The target is a chalcone isomerase-like protein from Chromobacteriaceae.

Target sequence: MAASAEINDGESFERQQYIDHQTVTLHGVGKRTFLFFDIYAAGFYGNVPPAENKFVLAKMAPCMIELHLLRTVSANELMHTLSGAFRRNSSEKTLLALANKIQALQGMIERTGTLNTGDIVQISFNGKGTAIALNGKPLGPLIDGYSFAEMIFAIWLGDNPIDTALKQHLLYG

Starting binder sequence: MTVKELIETVESEMFENADKLKNHPFAEELDDKFFDIAVELESLKADRKPDKDKLEIILEKFEEARKLIQ

Predicted starting complex, target first:
């Protein structure tokens, strides 16, 4: 039985989540810290092939990263963080190719505004597109395409993740 | 001093002051200022060619925060 994992300060993650009525199982949890800031707890739901040392979205889908916010994050701070994370893991050619989809994401963030402590963000890939939900409510339509999903999940699971210790906890329990 | 070294200096100083913020009269304001600075520094570190104007704005923000600590 996969346990509900508890991160400090009482954050807990359900053992299972649902993507288009398919069950995905919690694989690992960790906390995103930066300097002395606790920003969010994160959980990864999906299949992690034992033979892979790399994030391979096609073999891990359907999958979800669920974030539990531990502090307030403004839309502007979120945009700065995402922009940097995209540049760390994607070439400029790739970012230009995905510009319209990145703009769709930016629009979702701008309409949402500030994220608050206790907010739950779910980012899921169903095999065709990426869904983003805040507290169970979709922030917009699916953002289609494998390349966009790969760019998004690489933030946490890519070769240059936002937090190396978090990546380890998400992929290796 | 390089841009990278300046960034690392600011980050080190914020880290060294982290415990002092907990009981500081301006703890909430300082936490918000430090977080904003930290986010902007991470974004700058991801740039292939760091924008000098952005760095100067960040350094000004940090100087103001430093005065508030004192």
């Amino acid at each position: 039985m996969a346990a509900s994992a508890e991160i400090n300060d009482g954050e807990s993650f359900e053992r299972q989540q649902y993507i288009d009525h398919q069950t995905v199982t919690l694989h690992g949890v960790g906390k995103r810290t930066f300097l002395f800031f606790d920003i969010y707890a994160a959980g990864f739901y999906g299949n992690v092939p034992p033979a892979e040392n790399k994030f391979v979205l096609a073999k891990m889908a359907p999958c979800m990263i669920e974030l539990h916010l531990l502090r307030t994050v403004s839309a502007n701070e979120l945009m700065h963080t995402l922009s940097g994370a995209f540049r760390r893991n994607s070439s400029e050619k790739t970012l230009l190719a995905l510009a319209n989809k990145i703009q769709a994401l930016q629009g979702m963030i701008e309409r949402t505004g500030t994220l608050n402590t206790g907010d739950i963000v779910q980012i899921s890939f169903n095999g065709k597109g990426t869904a983003i939900a805040l507290n169970g409510k979709p922030l917009g339509p699916l953002i289609d395409g494998y390349s966009f999903a790969e760019m998004i999940f690489a933030i946490w699971l890519g070769d240059n993740p936002i937090d190396t210790a978090l990546k380890q906890h998400l992929l290796y329990g | 001093m390089t841009v990278k070294e300046l960034i690392e200096t600011v980050e080190s100083e914020m880290f060294e002051n982290a415990d002092k913020l907990k009981n500081h009269p301006f703890a909430e304001e300082l936490d918000d200022k430090f977080f904003d600075i930290a986010v902007e520094l991470e974004s700058l570190k991801a740039d292939r060619k760091p924008d000098k104007d952005k760095l100067e704005i960040i350094l000004e923000k940090f100087e103001e925060a430093r005065k508030l600590i004192q």

Every structure and binding outcome described here is a computational prediction rather than a measurement.

## Variant 1

Problem: Would the binder variant p.Asp31Glu/p.Phe35Met bind better or worse than the parent, meaning the best design so far?

Solution: Worse, by prediction. In the parent's second helix, Asp31 forms a salt bridge with target Arg71, and Phe35 rests against target Phe37, Ile39, Arg71 and Glu77. The variant cannot be placed reliably on the target; either the longer acid or the missing ring could be responsible.

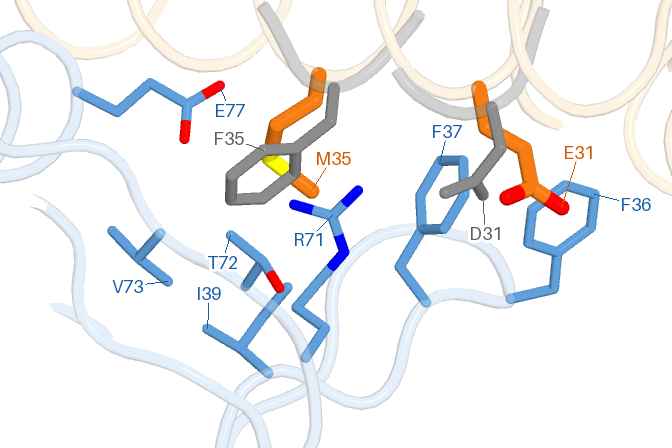
Binder edits p.Asp31Glu/p.Phe35Met, with old side chains gray, new ones orange, and target residues, including Phe37, Ile39 and Arg71, blue. Throughout, dashed lines are the polar contacts of just the one model drawn; a bond that most other predictions lack is treated as absent in the text.

## Variant 2

Problem: What is the predicted binding consequence of p.Glu11Asp/p.Asp32Ile?

Solution: None. Binder Asp11, in the first helix, keeps target Leu35 and adds Phe36, while Ile32 gives up a salt bridge to target Arg71. Other gains and losses may cancel: binder Glu42 pairs with target Arg32, for example, but binder Ala18 and Leu21 leave target Phe36.

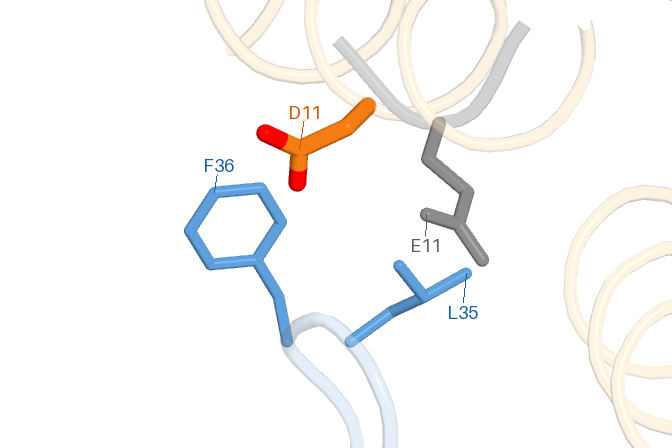
Edit p.Glu11Asp beside target Leu35 and Phe36, with the parent superimposed on the new pose.

## Variant 3

Problem: Is binding worse or better with p.Phe34Leu/p.Arg66Lys?

Solution: Neither; modelled binding is about unchanged. Binder Phe34 lies against target Phe36 and Phe37, which the smaller leucine only grazes, so this ring seems dispensable. Binder position 66, in the third helix, makes no consistent contact either way.

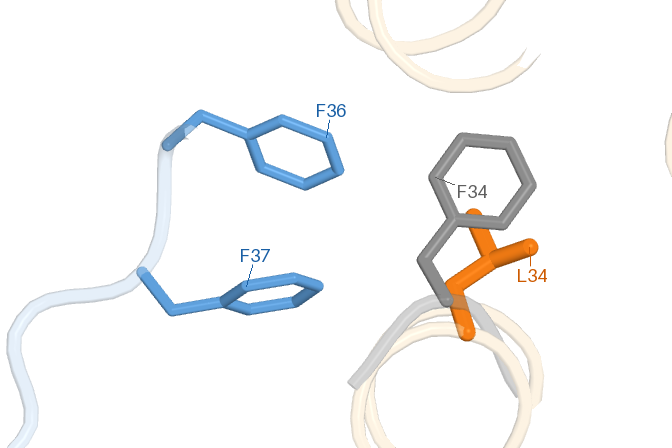
Edit p.Phe34Leu with target Phe36 and Phe37.

## Variant 4

Problem: What happens to binding in the p.Glu11Leu/p.Asp47Glu variant?

Solution: It is expected to stay put. Binder Leu11 touches target Leu35, as the glutamate does, while lengthening the binder's loop residue Asp47 loses its salt bridge to target Arg87. A gain could be masking a loss, or both edits could be neutral.

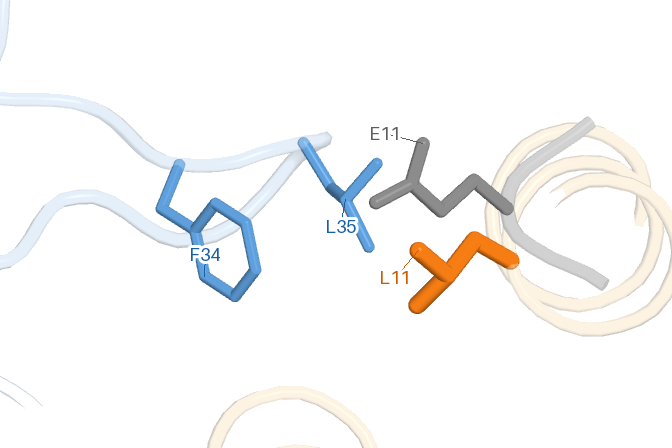
Edit p.Glu11Leu with target Phe34 and Leu35.

## Variant 5

Problem: Would p.Thr9Ile/p.Phe35Tyr bind better or worse than the parent?

Solution: Worse in the prediction, with no dependable bound arrangement. Binder Thr9 has no lasting target contact, so suspicion falls on position 35. Tyrosine keeps the ring but adds a hydroxyl, which may lack room or a hydrogen-bond partner.

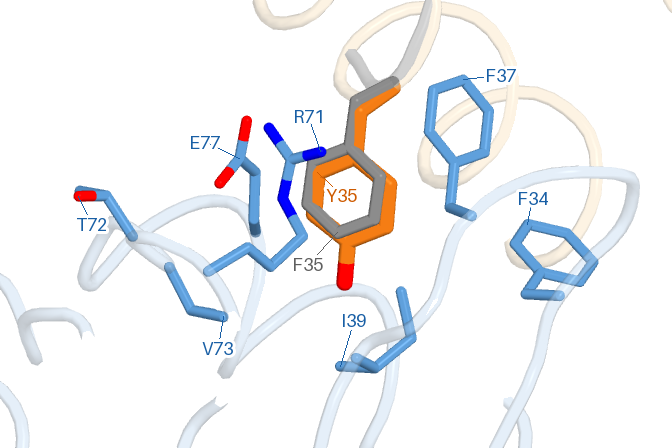
Edit p.Phe35Tyr among target Phe37, Ile39, Arg71 and Glu77.

## Variant 6

Problem: What verdict describes the predicted effect of p.Ala38Pro/p.Asp47Ser on binding?

Solution: Decline, and a large one. In the parent, Ala38 meets target Phe34 and Asp47 pairs with target Arg87; the variant's placement is uncertain. Proline lacks the backbone hydrogen a helix needs and probably distorts the second helix, though losing the charge at position 47 may contribute.

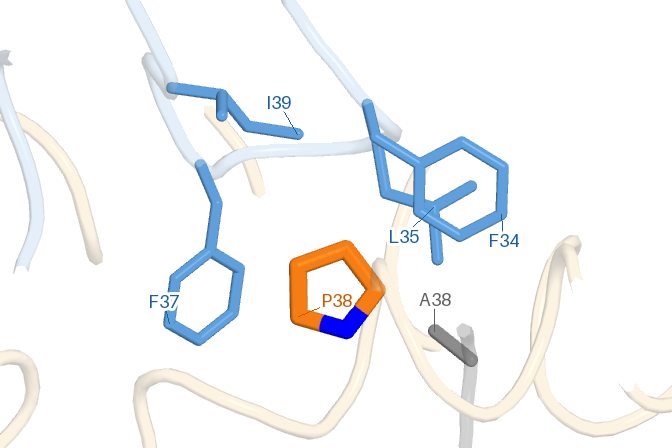
Edit p.Ala38Pro near target Phe34, Leu35, Phe37 and Ile39.

## Variant 7

Problem: Is binding worse or better with p.Phe35Gln/p.Glu42Val?

Solution: Worse, as computed, and no trustworthy complex emerges. Polar glutamine is probably a poor substitute for a ring lying against target Phe37 and Ile39. Binder Glu42 touches target Phe34 in the parent, so its replacement by valine, a weaker helix former, may also matter.

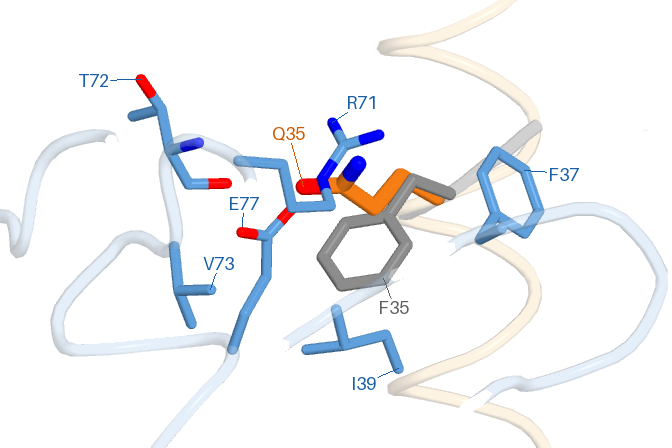
Edit p.Phe35Gln, superimposed on the parent's pose, with target Phe37, Ile39, Arg71 and Glu77.

## Variant 8

Problem: What happens to binding with p.Phe35Leu/p.Val39Ile?

Solution: It is predicted to go down, and the new contacts cannot be read with confidence. Leucine is hydrophobic but lacks the flat ring, suggesting that shape matters at binder position 35. Enlarging binder Val39, which sits against target Glu77, is another possible cause.

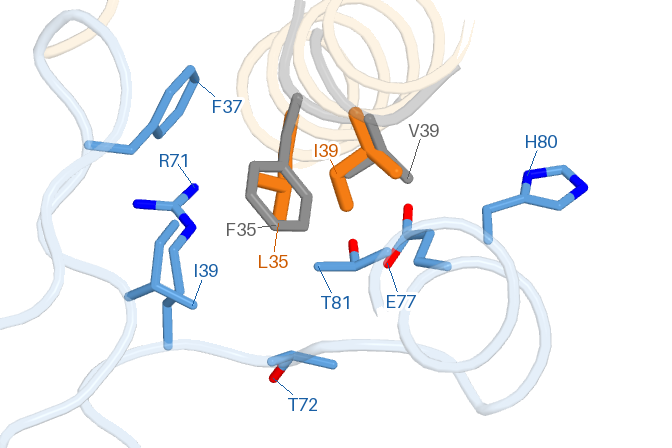
Edits p.Phe35Leu/p.Val39Ile with target Phe37, Ile39, Glu77 and His80.

## Variant 9

Problem: Would p.Asp36Tyr/p.Glu40Tyr bind better or worse than the parent?

Solution: Neither; the prediction is about the same. Binder Tyr36 removes a negative charge beside target Glu77, and binder Tyr40 settles against target His80, which Glu40 only skims. Both second-helix edits look chemically helpful, and the contacts do not explain the lack of gain.

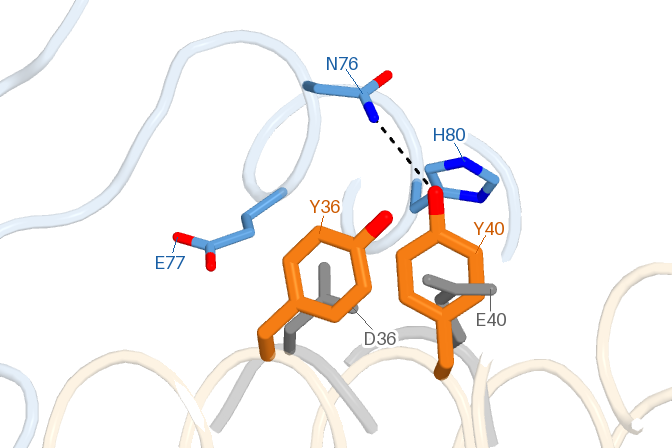
Edits p.Asp36Tyr/p.Glu40Tyr with target Asn76, Glu77 and His80.

## Variant 10

Problem: What does p.Met14His/p.Phe35Glu mean for predicted binding?

Solution: Decline. In the parent, Met14 contacts target Leu35, and Phe35 contacts target Phe37, Ile39, Arg71 and Glu77. The variant has no reliable placement, but both edits make hydrophobic contacts polar, and binder Glu35 might also repel target Glu77.

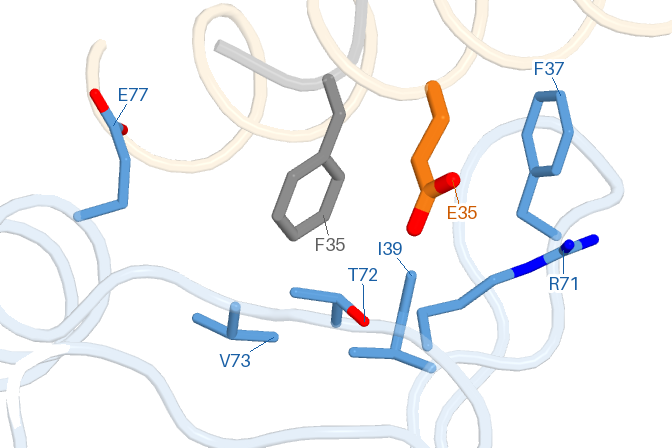
Edit p.Phe35Glu among target Phe37, Ile39, Arg71 and Glu77.

## Variant 11

Problem: Is binding worse or better with p.Met14Ile/p.Arg66Leu?

Solution: Neither; computed binding holds about level, and the starting design remains the parent. Binder position 14 trades target Leu35 for Phe36, one hydrophobic partner for another. Binder Phe34 loses its contacts, and position 66 still has no regular partner.

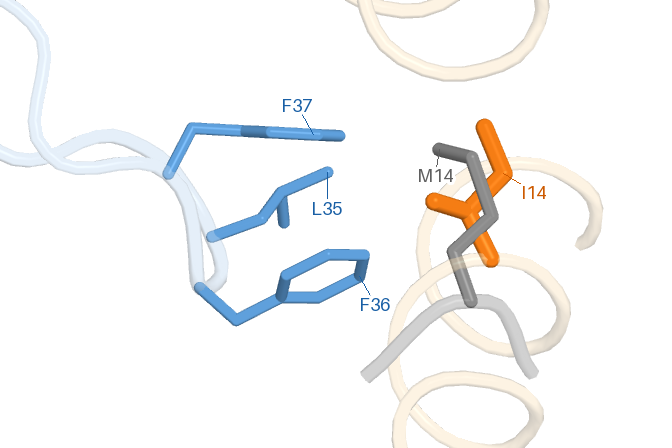
Edit p.Met14Ile with target Leu35, Phe36 and Phe37.

## Variant 12

Problem: What happens to binding in the p.Glu11Leu/p.Glu40Gln variant?

Solution: It is predicted to rise sharply, and this variant becomes the parent. Binder Leu11 offers target Leu35 a hydrophobic neighbour in place of an acid, while Gln40, like Glu40, only brushes target His80. Shedding negative charge may help, but the contacts hardly explain so large a gain. Leu11 also appears in the neutral variant 4, so it cannot take sole credit.

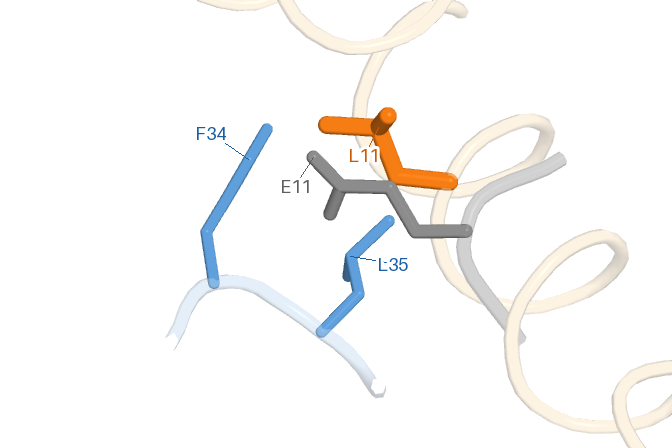
Edit p.Glu11Leu beside target Phe34 and Leu35.

## Variant 13

Problem: Would p.Met14Ile/p.Ala18Glu bind better or worse than the new parent?

Solution: Far better, by prediction, and both edits carry forward. Where binder Met14 reaches only target Leu35, Ile14 also meets Phe36 and Phe37. Binder Glu18 keeps alanine's contact with target Phe36, while binder Glu42 loses a salt bridge to target Arg88. Broader hydrophobic packing is a plausible cause, but Ile14 brings no gain in variant 11, so Glu18 or the changed background may matter.

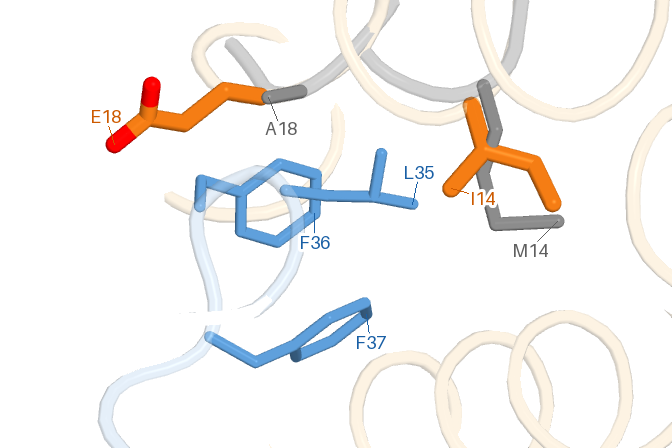
Edits p.Met14Ile/p.Ala18Glu with target Leu35, Phe36 and Phe37.

## Variant 14

Problem: Which verdict sums up the predicted effect of p.Leu21Val/p.Asp32Ala?

Solution: Improvement. This variant is now the parent. Binder Val21 keeps leucine's contact with target Phe36, although Ile14 loses its own, and Ala32 forfeits the salt bridge to target Arg71. The contacts do not account for the gain; alanine may stabilize the helix or reduce negative charge near target Glu77.

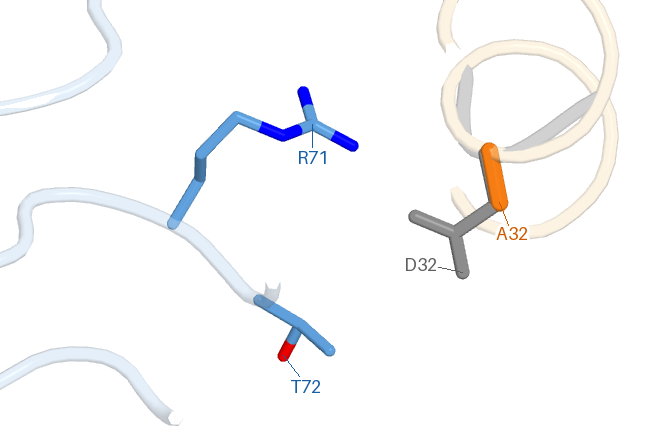
Edit p.Asp32Ala with target Arg71 and Thr72.

## Variant 15

Problem: Is binding worse or better with p.Phe15Asn/p.Lys52Gln?

Solution: Neither; it is modelled as about unchanged. Binder Phe15 leans on target Leu35 and Phe36. Asparagine keeps the first contact and hydrogen-bonds to the backbone of target Phe36, perhaps compensating for the ring. Binder position 52, in the third helix, has no persistent contact.

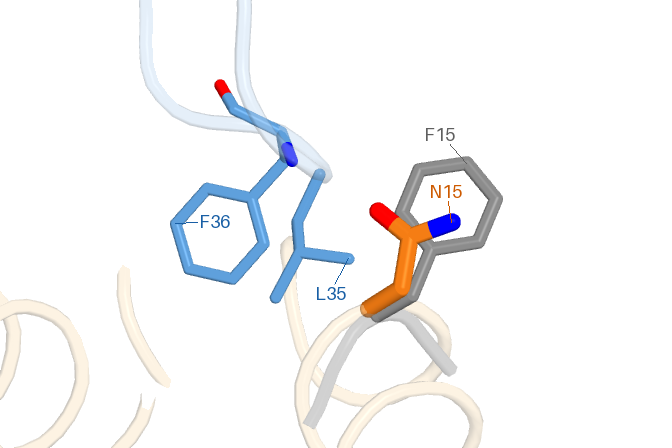
Edit p.Phe15Asn with target Leu35 and Phe36.

## Variant 16

Problem: What happens to binding with p.Asn23Gln/p.Phe34Leu?

Solution: It is expected to stay about level. Binder position 23 makes no regular contact, and position 34 only grazes target Phe37 with either side chain. As in variant 3, the ring appears unnecessary.

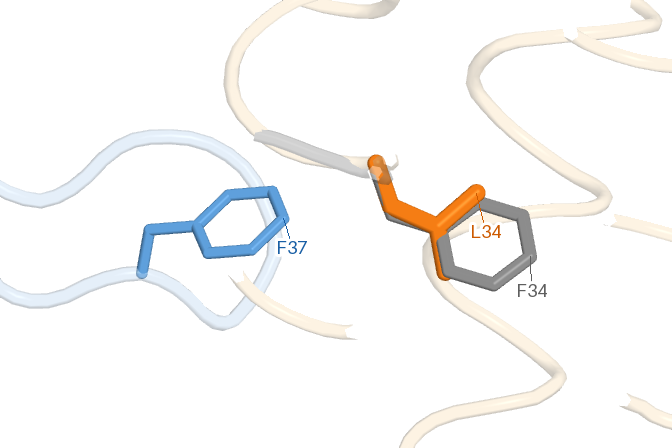
Edit p.Phe34Leu beside target Phe37.

## Variant 17

Problem: Would p.Phe15Asn/p.Asn17Gln bind better or worse than the parent?

Solution: Neither; predicted binding is about the same. Binder Asn15 again hydrogen-bonds to the backbone of target Phe36, a residue Gln17 scarcely reaches. Binder Lys22 and Gln40 lose contact with target Phe36 and His80, respectively, at no evident net cost.

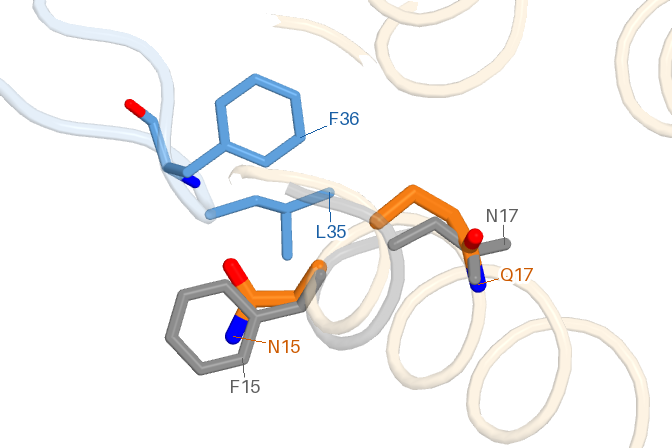
Edits p.Phe15Asn/p.Asn17Gln with target Leu35 and Phe36.

## What the target wants

The best design is variant 14, predicted to bind far better than the start, with a confidently modelled interface. It carries p.Glu11Leu/p.Met14Ile/p.Ala18Glu/p.Leu21Val/p.Asp32Ala/p.Glu40Gln.

Final binder sequence: MTVKELIETVLSEIFENEDKVKNHPFAEELDAKFFDIAVQLESLKADRKPDKDKLEIILEKFEEARKLIQ

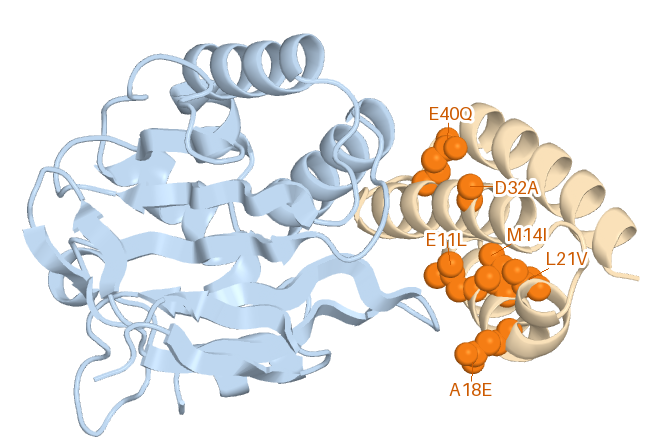
The final complex, with the target pale blue, the binder pale orange, and side chains that differ from the start as orange spheres.

The predictions favor a first helix that covers target Leu35, Phe36 and Phe37 with hydrophobic Leu11, Ile14 and Val21, joined by Glu18 and Lys22. Binder position 15 accepts either a ring or a hydrogen-bonding asparagine. Every gain comes from paired edits, so individual credit remains uncertain.

On the second helix, they favor keeping aromatic Phe35 against target Phe37 and Ile39, and small Ala38 against target Phe34. Polar contacts flank this core: binder Asp31 pairs with target Arg71, Asp47 pairs with target Arg87, and Ser43 hydrogen-bonds to target His80 and Arg87. The binder's Asp32 salt bridge and Phe34 ring appear expendable.

The predictions argue against proline at binder position 38 and against replacing Phe35: variants with methionine, tyrosine, glutamine, leucine or glutamate there all fare worse, though each also carries a second edit.